Side-chain swaps in a minibinder against a DUF4325 domain-containing protein

The target is a DUF4325 domain-containing protein from Burkholderiales.

Target sequence: MISIARDFSLSPAARYRKEGPNSGQRFREELLYPPLAAGQKVIVNLDGAVGYGSSFLEEAFGGLIRSGLTLDELESRLTIESKLATYKNRVWRYIRSAAALARPRG

Starting binder sequence: SLYEYALENPEKTPEDLLEAYRKLYPVDEGDDAALDARDDRATVFLRKVYYERQKLKAKKKGGKPNN

Folding the sequences together gives this model.
Amino acid sequence: MISIARDFSLSPAARYRKEGPNSGQRFREELLYPPLAAGQKVIVNLDGAVGYGSSFLEEAFGGLIRSGLTLDELESRLTIESKLATYKNRVWRYIRSAAALARPRG
Amino acid sequence: SLYEYALENPEKTPEDLLEAYRKLYPVDEGDDAALDARDDRATVFLRKVYYERQKLKAKKKGGKPNN
Repeated sequence: MISIARDFSLSPAARYRKEGPNSGQRFREELLYPPLAAGQKVIVNLDGAVGYGSSFLEEAFGGLIRSGLTLDELESRLTIESKLATYKNRVWRYIRSAAALARPRG
Repeated sequence: SLYEYALENPEKTPEDLLEAYRKLYPVDEGDDAALDARDDRATVFLRKVYYERQKLKAKKKGGKPNN
């Protein structure tokens, strides 16, 4: 289990590494993508952090699709834990949106 | 105000305060962009509360004896 507040930052913010040390890009690249790409099941707990902006969440999780993981792989390997169902819903909405943009439409 | 409420109730978690913020500032729940924009504004508020709580902790830990 990865706790963002415990294992990454109490104050996750921004999209890209160049914007700050606690970015969605850094979280994805250093903590989230490697175990998922190795086929491991990953639980991410969102509780306890100050709050999450859309840029952080979209880069951290939608970025998994852009990095080459499929929606099926994420649905089988990634679990989001949060007291707030709406944070879970935002995360999965961003993942699915990124997957929809990646799919050929015909 | 919600800011004063948060400072008077330090046991309220960021999650509790976000729920309170959402109730106080309703948006069209069918509008994903509006939902995200509200939560982004709430995050600015949550950071303000966090920093003020840290300042209050520092004053208490700053070792003021009973003066």

All structures and binding outcomes here are in silico predictions, based on a model's assessment of the interface and not on measurement.

1. The double swap E15->L/D32->Y is predicted to be tolerated, scoring level with the starting design, which remains the reference, the best design so far. On binder helix 2, L15 still touches target L84 and removes a negative charge near target D47, but gives up a hydrogen bond to the backbone of target G48. On helix 3, Y32 rests against target R93 without the salt bridge that aspartate makes. Binder P14 and L18 also lose packing. Gains and losses may cancel, or each may be small.

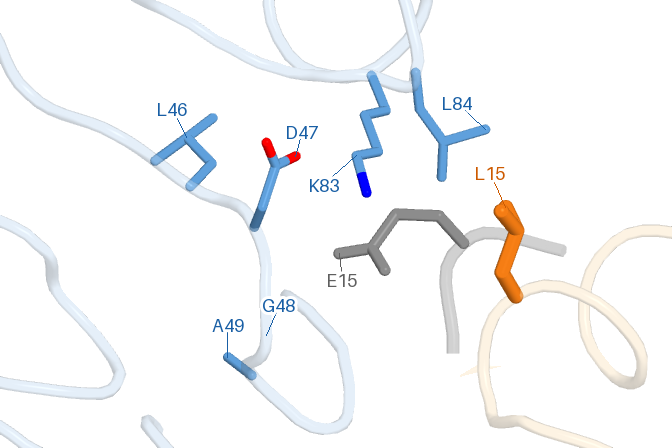
The E15->L swap near target D47, G48 and L84, with the old side chain in gray, the new one in orange and target residues in blue. Only one of the repeated predictions is pictured each time, with dashes for its possible hydrogen bonds; the text follows the consensus of the predictions, so the two can differ.

2. With D32->Y/R47->F, both on helix 3, the binder is predicted to bind more tightly. Binder Y32 again keeps the packing on target R93 and loses the salt bridge. Binder R47 hydrogen-bonds to the backbone of target P12 and touches target V50, whereas F47 drops that bond and lies across target S11, A13, V50 and G51. A flat ring plausibly suits these small loop residues, although this round cannot credit either swap alone. Both enter the reference.

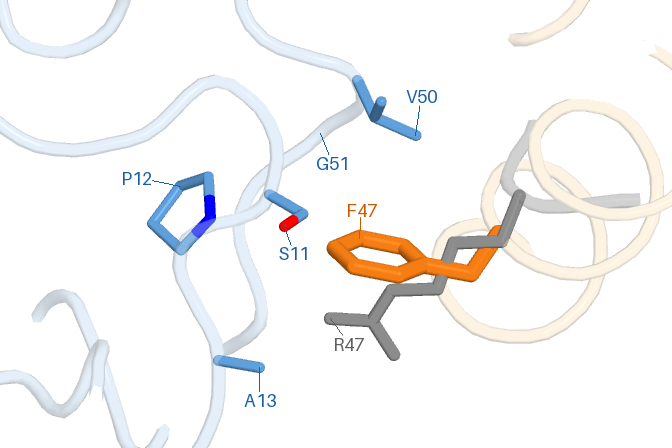
The R47->F swap among target S11, P12, A13, V50 and G51.

3. The pair L18->V/F47->Y scores below the reference and is dropped. On helix 2, the shorter V18 keeps leucine's contact with target L84 but no longer reaches target Y87. Binder Y47 gains hydrogen bonds to the backbone of target S11 and P12 while losing touch with target G51. Valine's modest helix propensity or the cost of stripping water from the new hydroxyl could be responsible. Additional hydrogen bonds do not guarantee a better design.

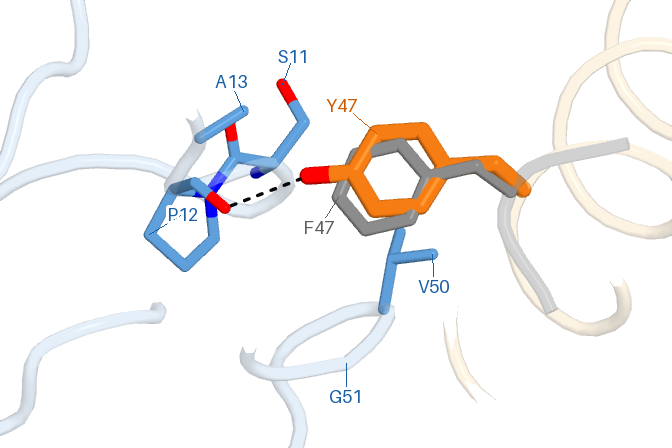
The F47->Y swap beside target S11, P12, A13, V50 and G51.

4. A single swap on helix 3, D40->T, is predicted to be severely damaging. In the reference, binder D40 hydrogen-bonds to both the backbone and the side chain of target S54 and forms a salt bridge with target R90. Threonine has no charge, and its lone hydroxyl probably cannot stand in for a carboxylate serving both partners. The variant cannot be placed on the target with confidence, so its contacts are unknown. D40 stays.

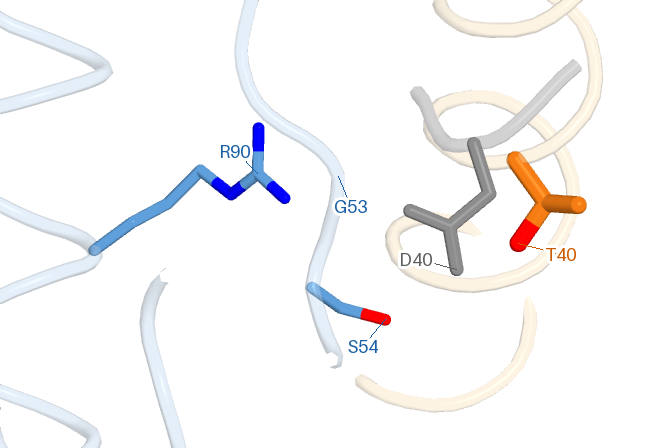
The D40->T variant laid onto the reference pose, with target G53, S54 and R90.

5. The T43->G variant is predicted to bind far more weakly and is set aside. Binder T43, on helix 3, hydrogen-bonds to the backbone of target Y52 and nestles against target Y52 and G53. Glycine offers neither a hydroxyl nor a methyl group, and no reliable binding arrangement emerges. Losing this close fit to the target loop is a likely cause, perhaps compounded by a more flexible helix.

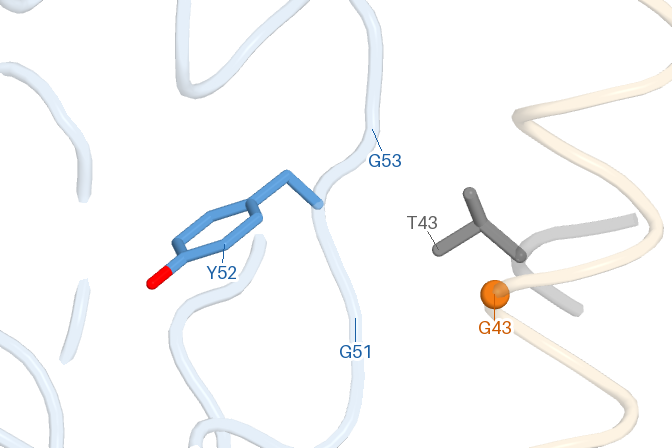
The T43->G swap next to target G51, Y52 and G53.

6. L35->V, also on helix 3, scores far above the reference and is carried forward. Leucine here has no consistent contact with the target, and valine only grazes target T86 and R93. One helical turn away, binder D39 gains a hydrogen bond to target T86, while further along binder F47 loses contact with target A13. The smaller side chain may let the helix settle more favorably, but its own contacts do not explain so large an effect.

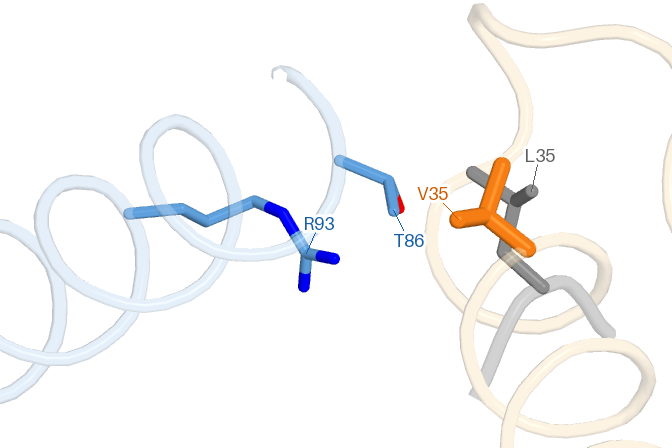
The L35->V swap with target T86 and R93.

7. On helix 2, L18->P is predicted to be very damaging, and the reference keeps leucine. Binder L18 lies against target L84 and Y87. Proline retains only the L84 contact, and binder E15 loses its own packing on that residue. Because proline has no backbone NH to donate to a helical hydrogen bond and tends to kink a helix, the likely problem is distortion of this part of the binder.

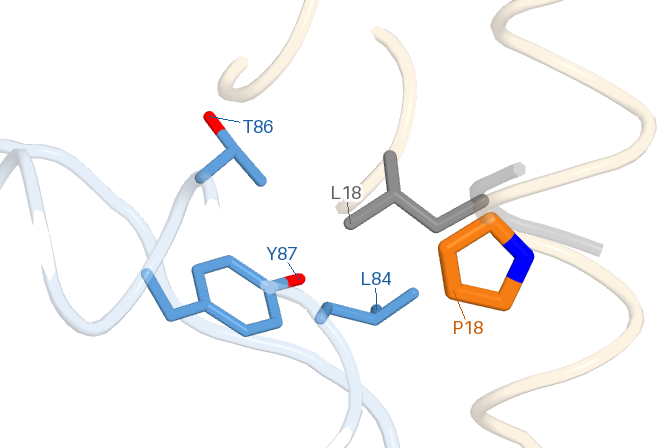
The L18->P swap facing target L84, T86 and Y87.

8. For Y32->D/L46->M, predicted binding is essentially unchanged, and the reference stands. Binder D32 recovers its salt bridge with target R93, and M46, further along helix 3, covers target V50 as leucine does. Binder T43 and F47 pick up contacts with target G51 and A13, respectively. Methionine seems a reasonable hydrophobic substitute, though the two swaps could be offsetting each other.

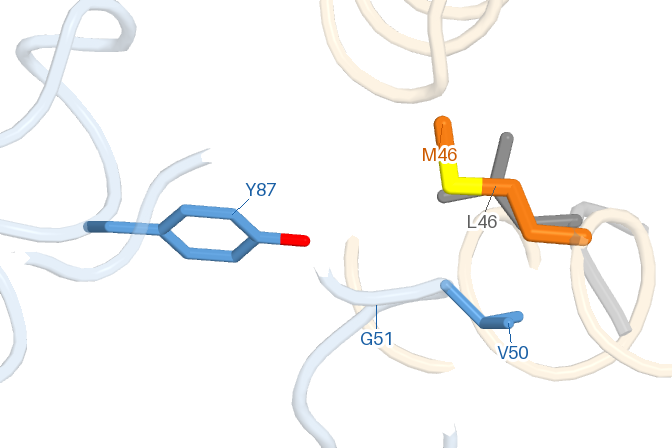
The binder's L46->M swap near target V50, G51 and Y87.

9. L18->G is predicted to be tolerated, with no gain that would change the reference. Removing the side chain ends this position's packing against target L84 and Y87, while binder T43 gains a contact with target G51. The leucine contacts therefore appear dispensable. This supports the inference that proline's cost in round 7 comes from its effect on the backbone more than from lost packing.

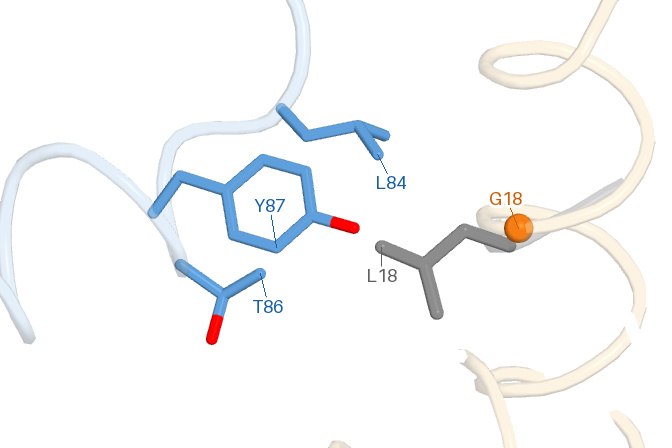
The L18->G swap opposite target L84, T86 and Y87.

10. With R22->K on helix 2, the binder is predicted to bind more weakly, so arginine is retained. Binder R22 leans on target T86, which lysine scarcely reaches, and binder D39 gains packing against target R90. The swap preserves the positive charge, and these small shifts in contact offer no clear explanation. A chemically conservative swap can still carry a cost.

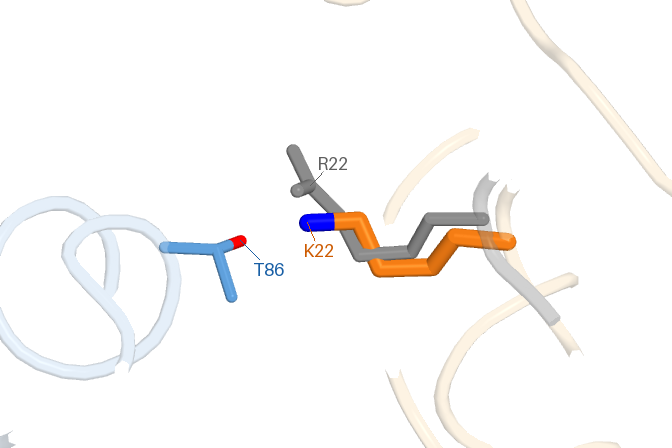
The R22->K swap beside target T86.

11. The V44->R variant scores about the same as the reference and is not adopted. Position 44 lies on helix 3, right beside binder T43, yet neither valine nor arginine makes a lasting contact with the target. Consecutive helix residues point roughly 100 degrees apart, which probably explains how a large charged side chain fits so near an interface position.

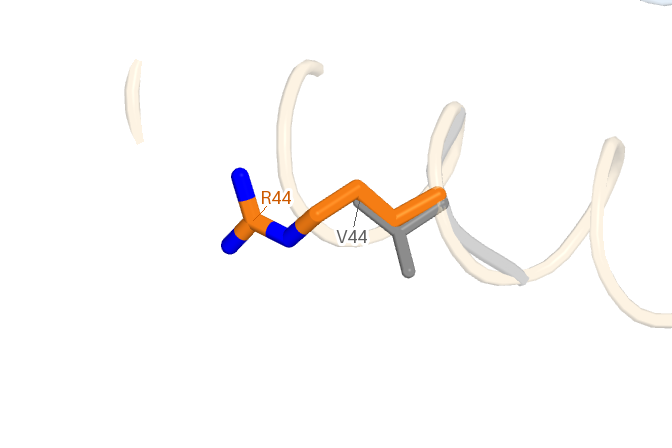
The V44->R swap, with no target residue close enough to be drawn.

12. Together, E15->K/L46->F are predicted to be highly damaging, and neither is kept. In the reference, binder E15 touches target D47, K83 and L84 and hydrogen-bonds to the backbone of target G48, while binder L46 meets target V50. The variant has no dependable modelled position on the target. Lysine might seem a good partner for target D47, but it also brings a positive charge toward target K83, and phenylalanine may be too bulky beside target V50. Either swap, or both, could be at fault.

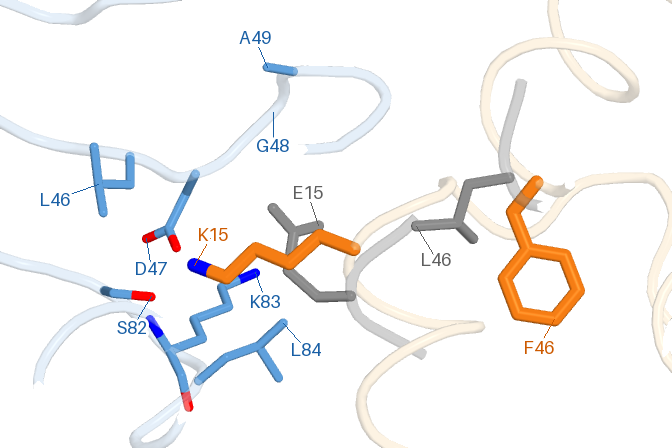
The E15->K/L46->F variant laid onto the reference pose, with target residues including D47, G48, K83 and L84.

13. The combination L18->A/Y51->R is predicted to be advantageous and becomes the reference. Binder A18 keeps contact with target L84 but not Y87, and binder position 51, on helix 3, makes no steady contact with either side chain. Elsewhere, binder D40 and T43 gain packing on target S54 and G51, respectively, while binder E19 loses it on target L84. Alanine and arginine both favor helices, so the benefit may be indirect, and it cannot be assigned to one swap.

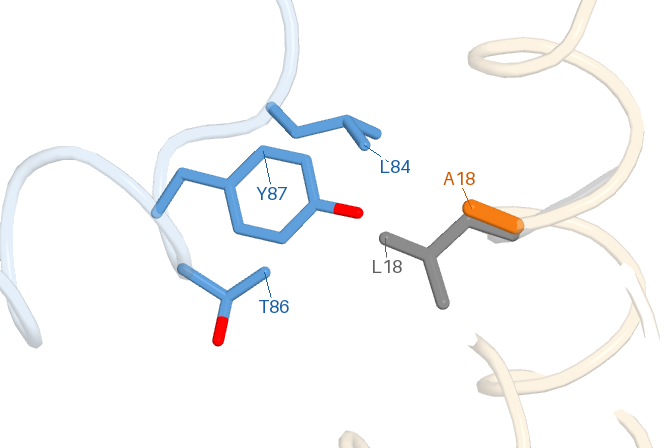
The L18->A swap near target L84, T86 and Y87.

14. T43->L scores far below the reference, which keeps threonine. Binder T43 sits against target G51 and Y52 and bonds to the Y52 backbone, whereas the leucine variant yields no trustworthy bound structure. Leucine is larger and its side chain cannot form that hydrogen bond. Taken with glycine in round 5, this suggests that the site needs a compact side chain bearing a hydroxyl.

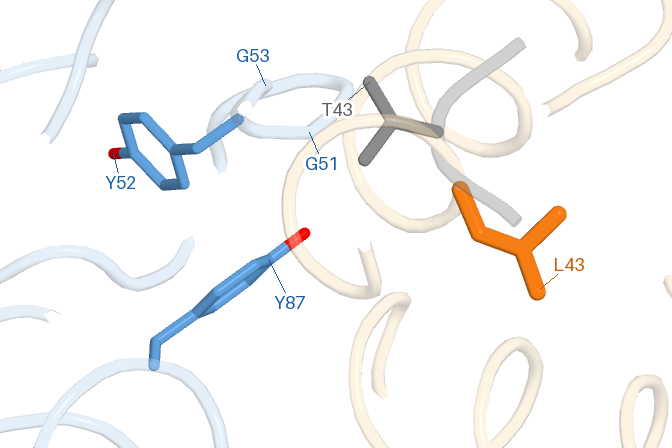
The T43->L variant laid onto the reference pose, with target G51, Y52, G53 and Y87.

15. On its own, Y32->D is predicted to be neutral, and tyrosine stays in the reference. Both side chains lie against target R93, and aspartate adds a salt bridge to it. Charged groups must shed water to pair up, which may cancel the attraction here. Since this round isolates position 32, it shows no clear preference between the two residues in the current design.

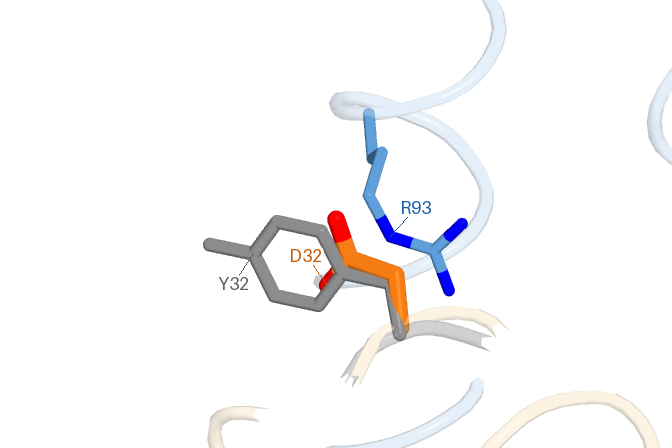
The Y32->D swap alongside target R93.

16. The R22->K/F47->V variant is predicted to bind much more weakly and is discarded. Binder position 22 only brushes target T86, before and after. Binder F47 spans target S11, V50 and G51, but valine reaches V50 alone. Binder P14 also loses target A49, while binder E19 regains target L84. Valine may be too short to engage the target loop around S11 and P12, but lysine alone is unfavorable in round 10 and may share the blame.

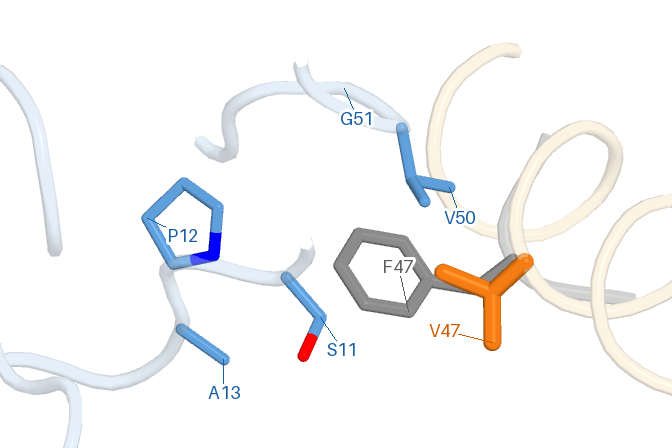
The F47->V swap with target S11, P12, A13, V50 and G51.

17. On helix 3, D36->L is predicted to be strongly damaging, so aspartate remains. Binder D36 forms salt bridges with target R90 and R93, and both hydrogen-bonds to and packs against target Y94. With leucine, the binder is modelled in a different pose, where L36 meets target S54, E58 and Y94. A nonpolar side chain cannot pair with the arginines, and the shift suggests that this charged network helps set the binder's position.

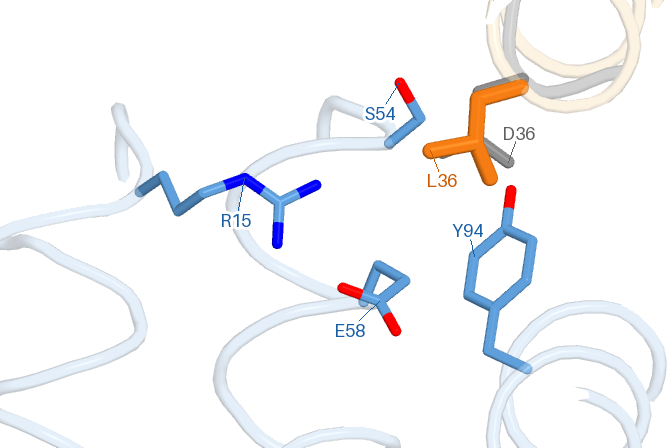
The D36->L swap, with the old binder laid onto the new pose, near target R15, S54, E58 and Y94.

18. R22->Q scores on a par with the reference, which is left as it is. Glutamine, like arginine, makes only glancing contact with target T86, and binder E19 recovers its packing on target L84. A positive charge thus seems unnecessary at position 22. Why lysine fares worse in the earlier design of round 10 remains unexplained.

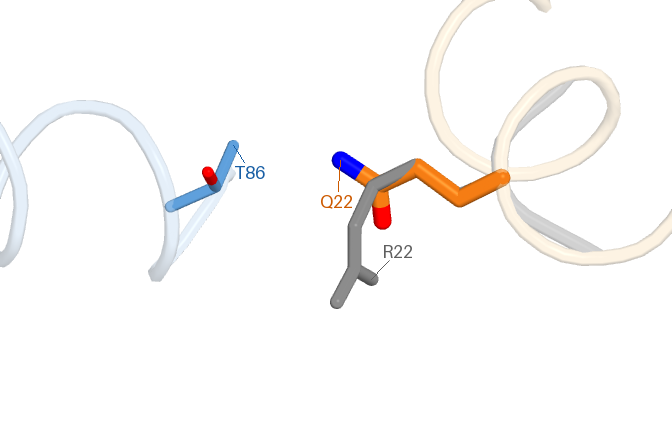
The R22->Q swap next to target T86.

19. The pair F47->R/P65->K is predicted to be tolerated, without displacing the reference. Binder R47 keeps contact with target V50 and trades the ring's packing on target S11 and G51 for a hydrogen bond to the backbone of target P12. Position 65, in a binder loop, has no regular target contact either way, and binder P14 loses touch with target A49. Unless K65 hides a cost, arginine and phenylalanine appear to be comparable ways of spanning the two target loops.

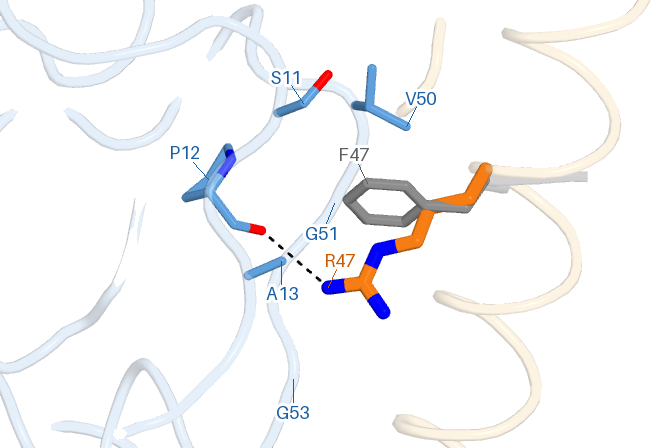
The F47->R swap among target S11, P12, A13, V50, G51 and G53.

The best design overall is the reference from round 13. It carries L18->A/D32->Y/L35->V/R47->F/Y51->R, has a confidently modelled interface, and is predicted to bind far more tightly than the start.

Its sequence: SLYEYALENPEKTPEDLAEAYRKLYPVDEGDYAAVDARDDRATVFLFKVYRERQKLKAKKKGGKPNN

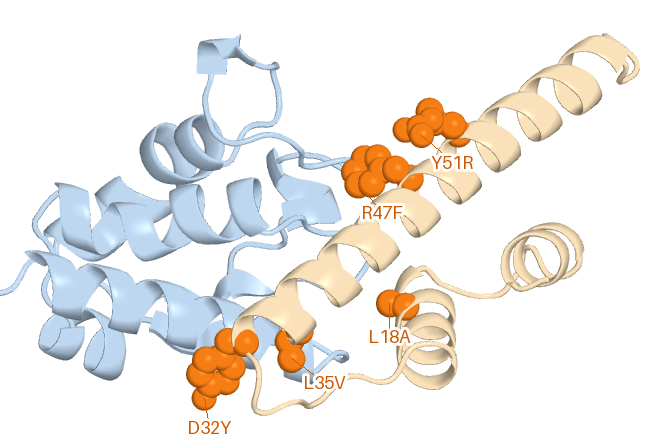
The whole final complex, with the target in pale blue, the binder in pale orange and the side chains that differ from the start as orange spheres.

Against this target, the predictions favor a binder built around a polar, acidic face of helix 3. Binder D36, D39 and D40 all pair with target R90, and they also engage target R93 and Y94 (from D36), T86 (from D39) and S54 (from D40). Keep carboxylates at 36 and 40, and threonine at 43 for the backbone of target Y52, since every swap tried at these positions is predicted to be very damaging. The case for D39 rests on its contacts alone.

Around target V50, the favored design provides hydrophobic cover from binder P14, L46, F47 and Y50. Leucine or methionine appears to suit binder position 46, and position 47 seems best served by phenylalanine or arginine, which both reach the target's S11–P12 loop. On helix 2, E15 bonds to the backbone of target G48, and a small residue suffices at 18. Valine is strongly preferred to leucine at 35 despite its marginal contact. There is more freedom at binder positions 32 (tyrosine or aspartate), 22 (arginine or glutamine) and 44 (valine or arginine).

The predictions argue against giving the binder proline at 18, lysine at 22, leucine at 36, threonine at 40, or glycine or leucine at 43. Lysine at 15, valine at 18, phenylalanine at 46 and tyrosine or valine at 47 also call for caution, although each appears only in an unfavorable pair of swaps.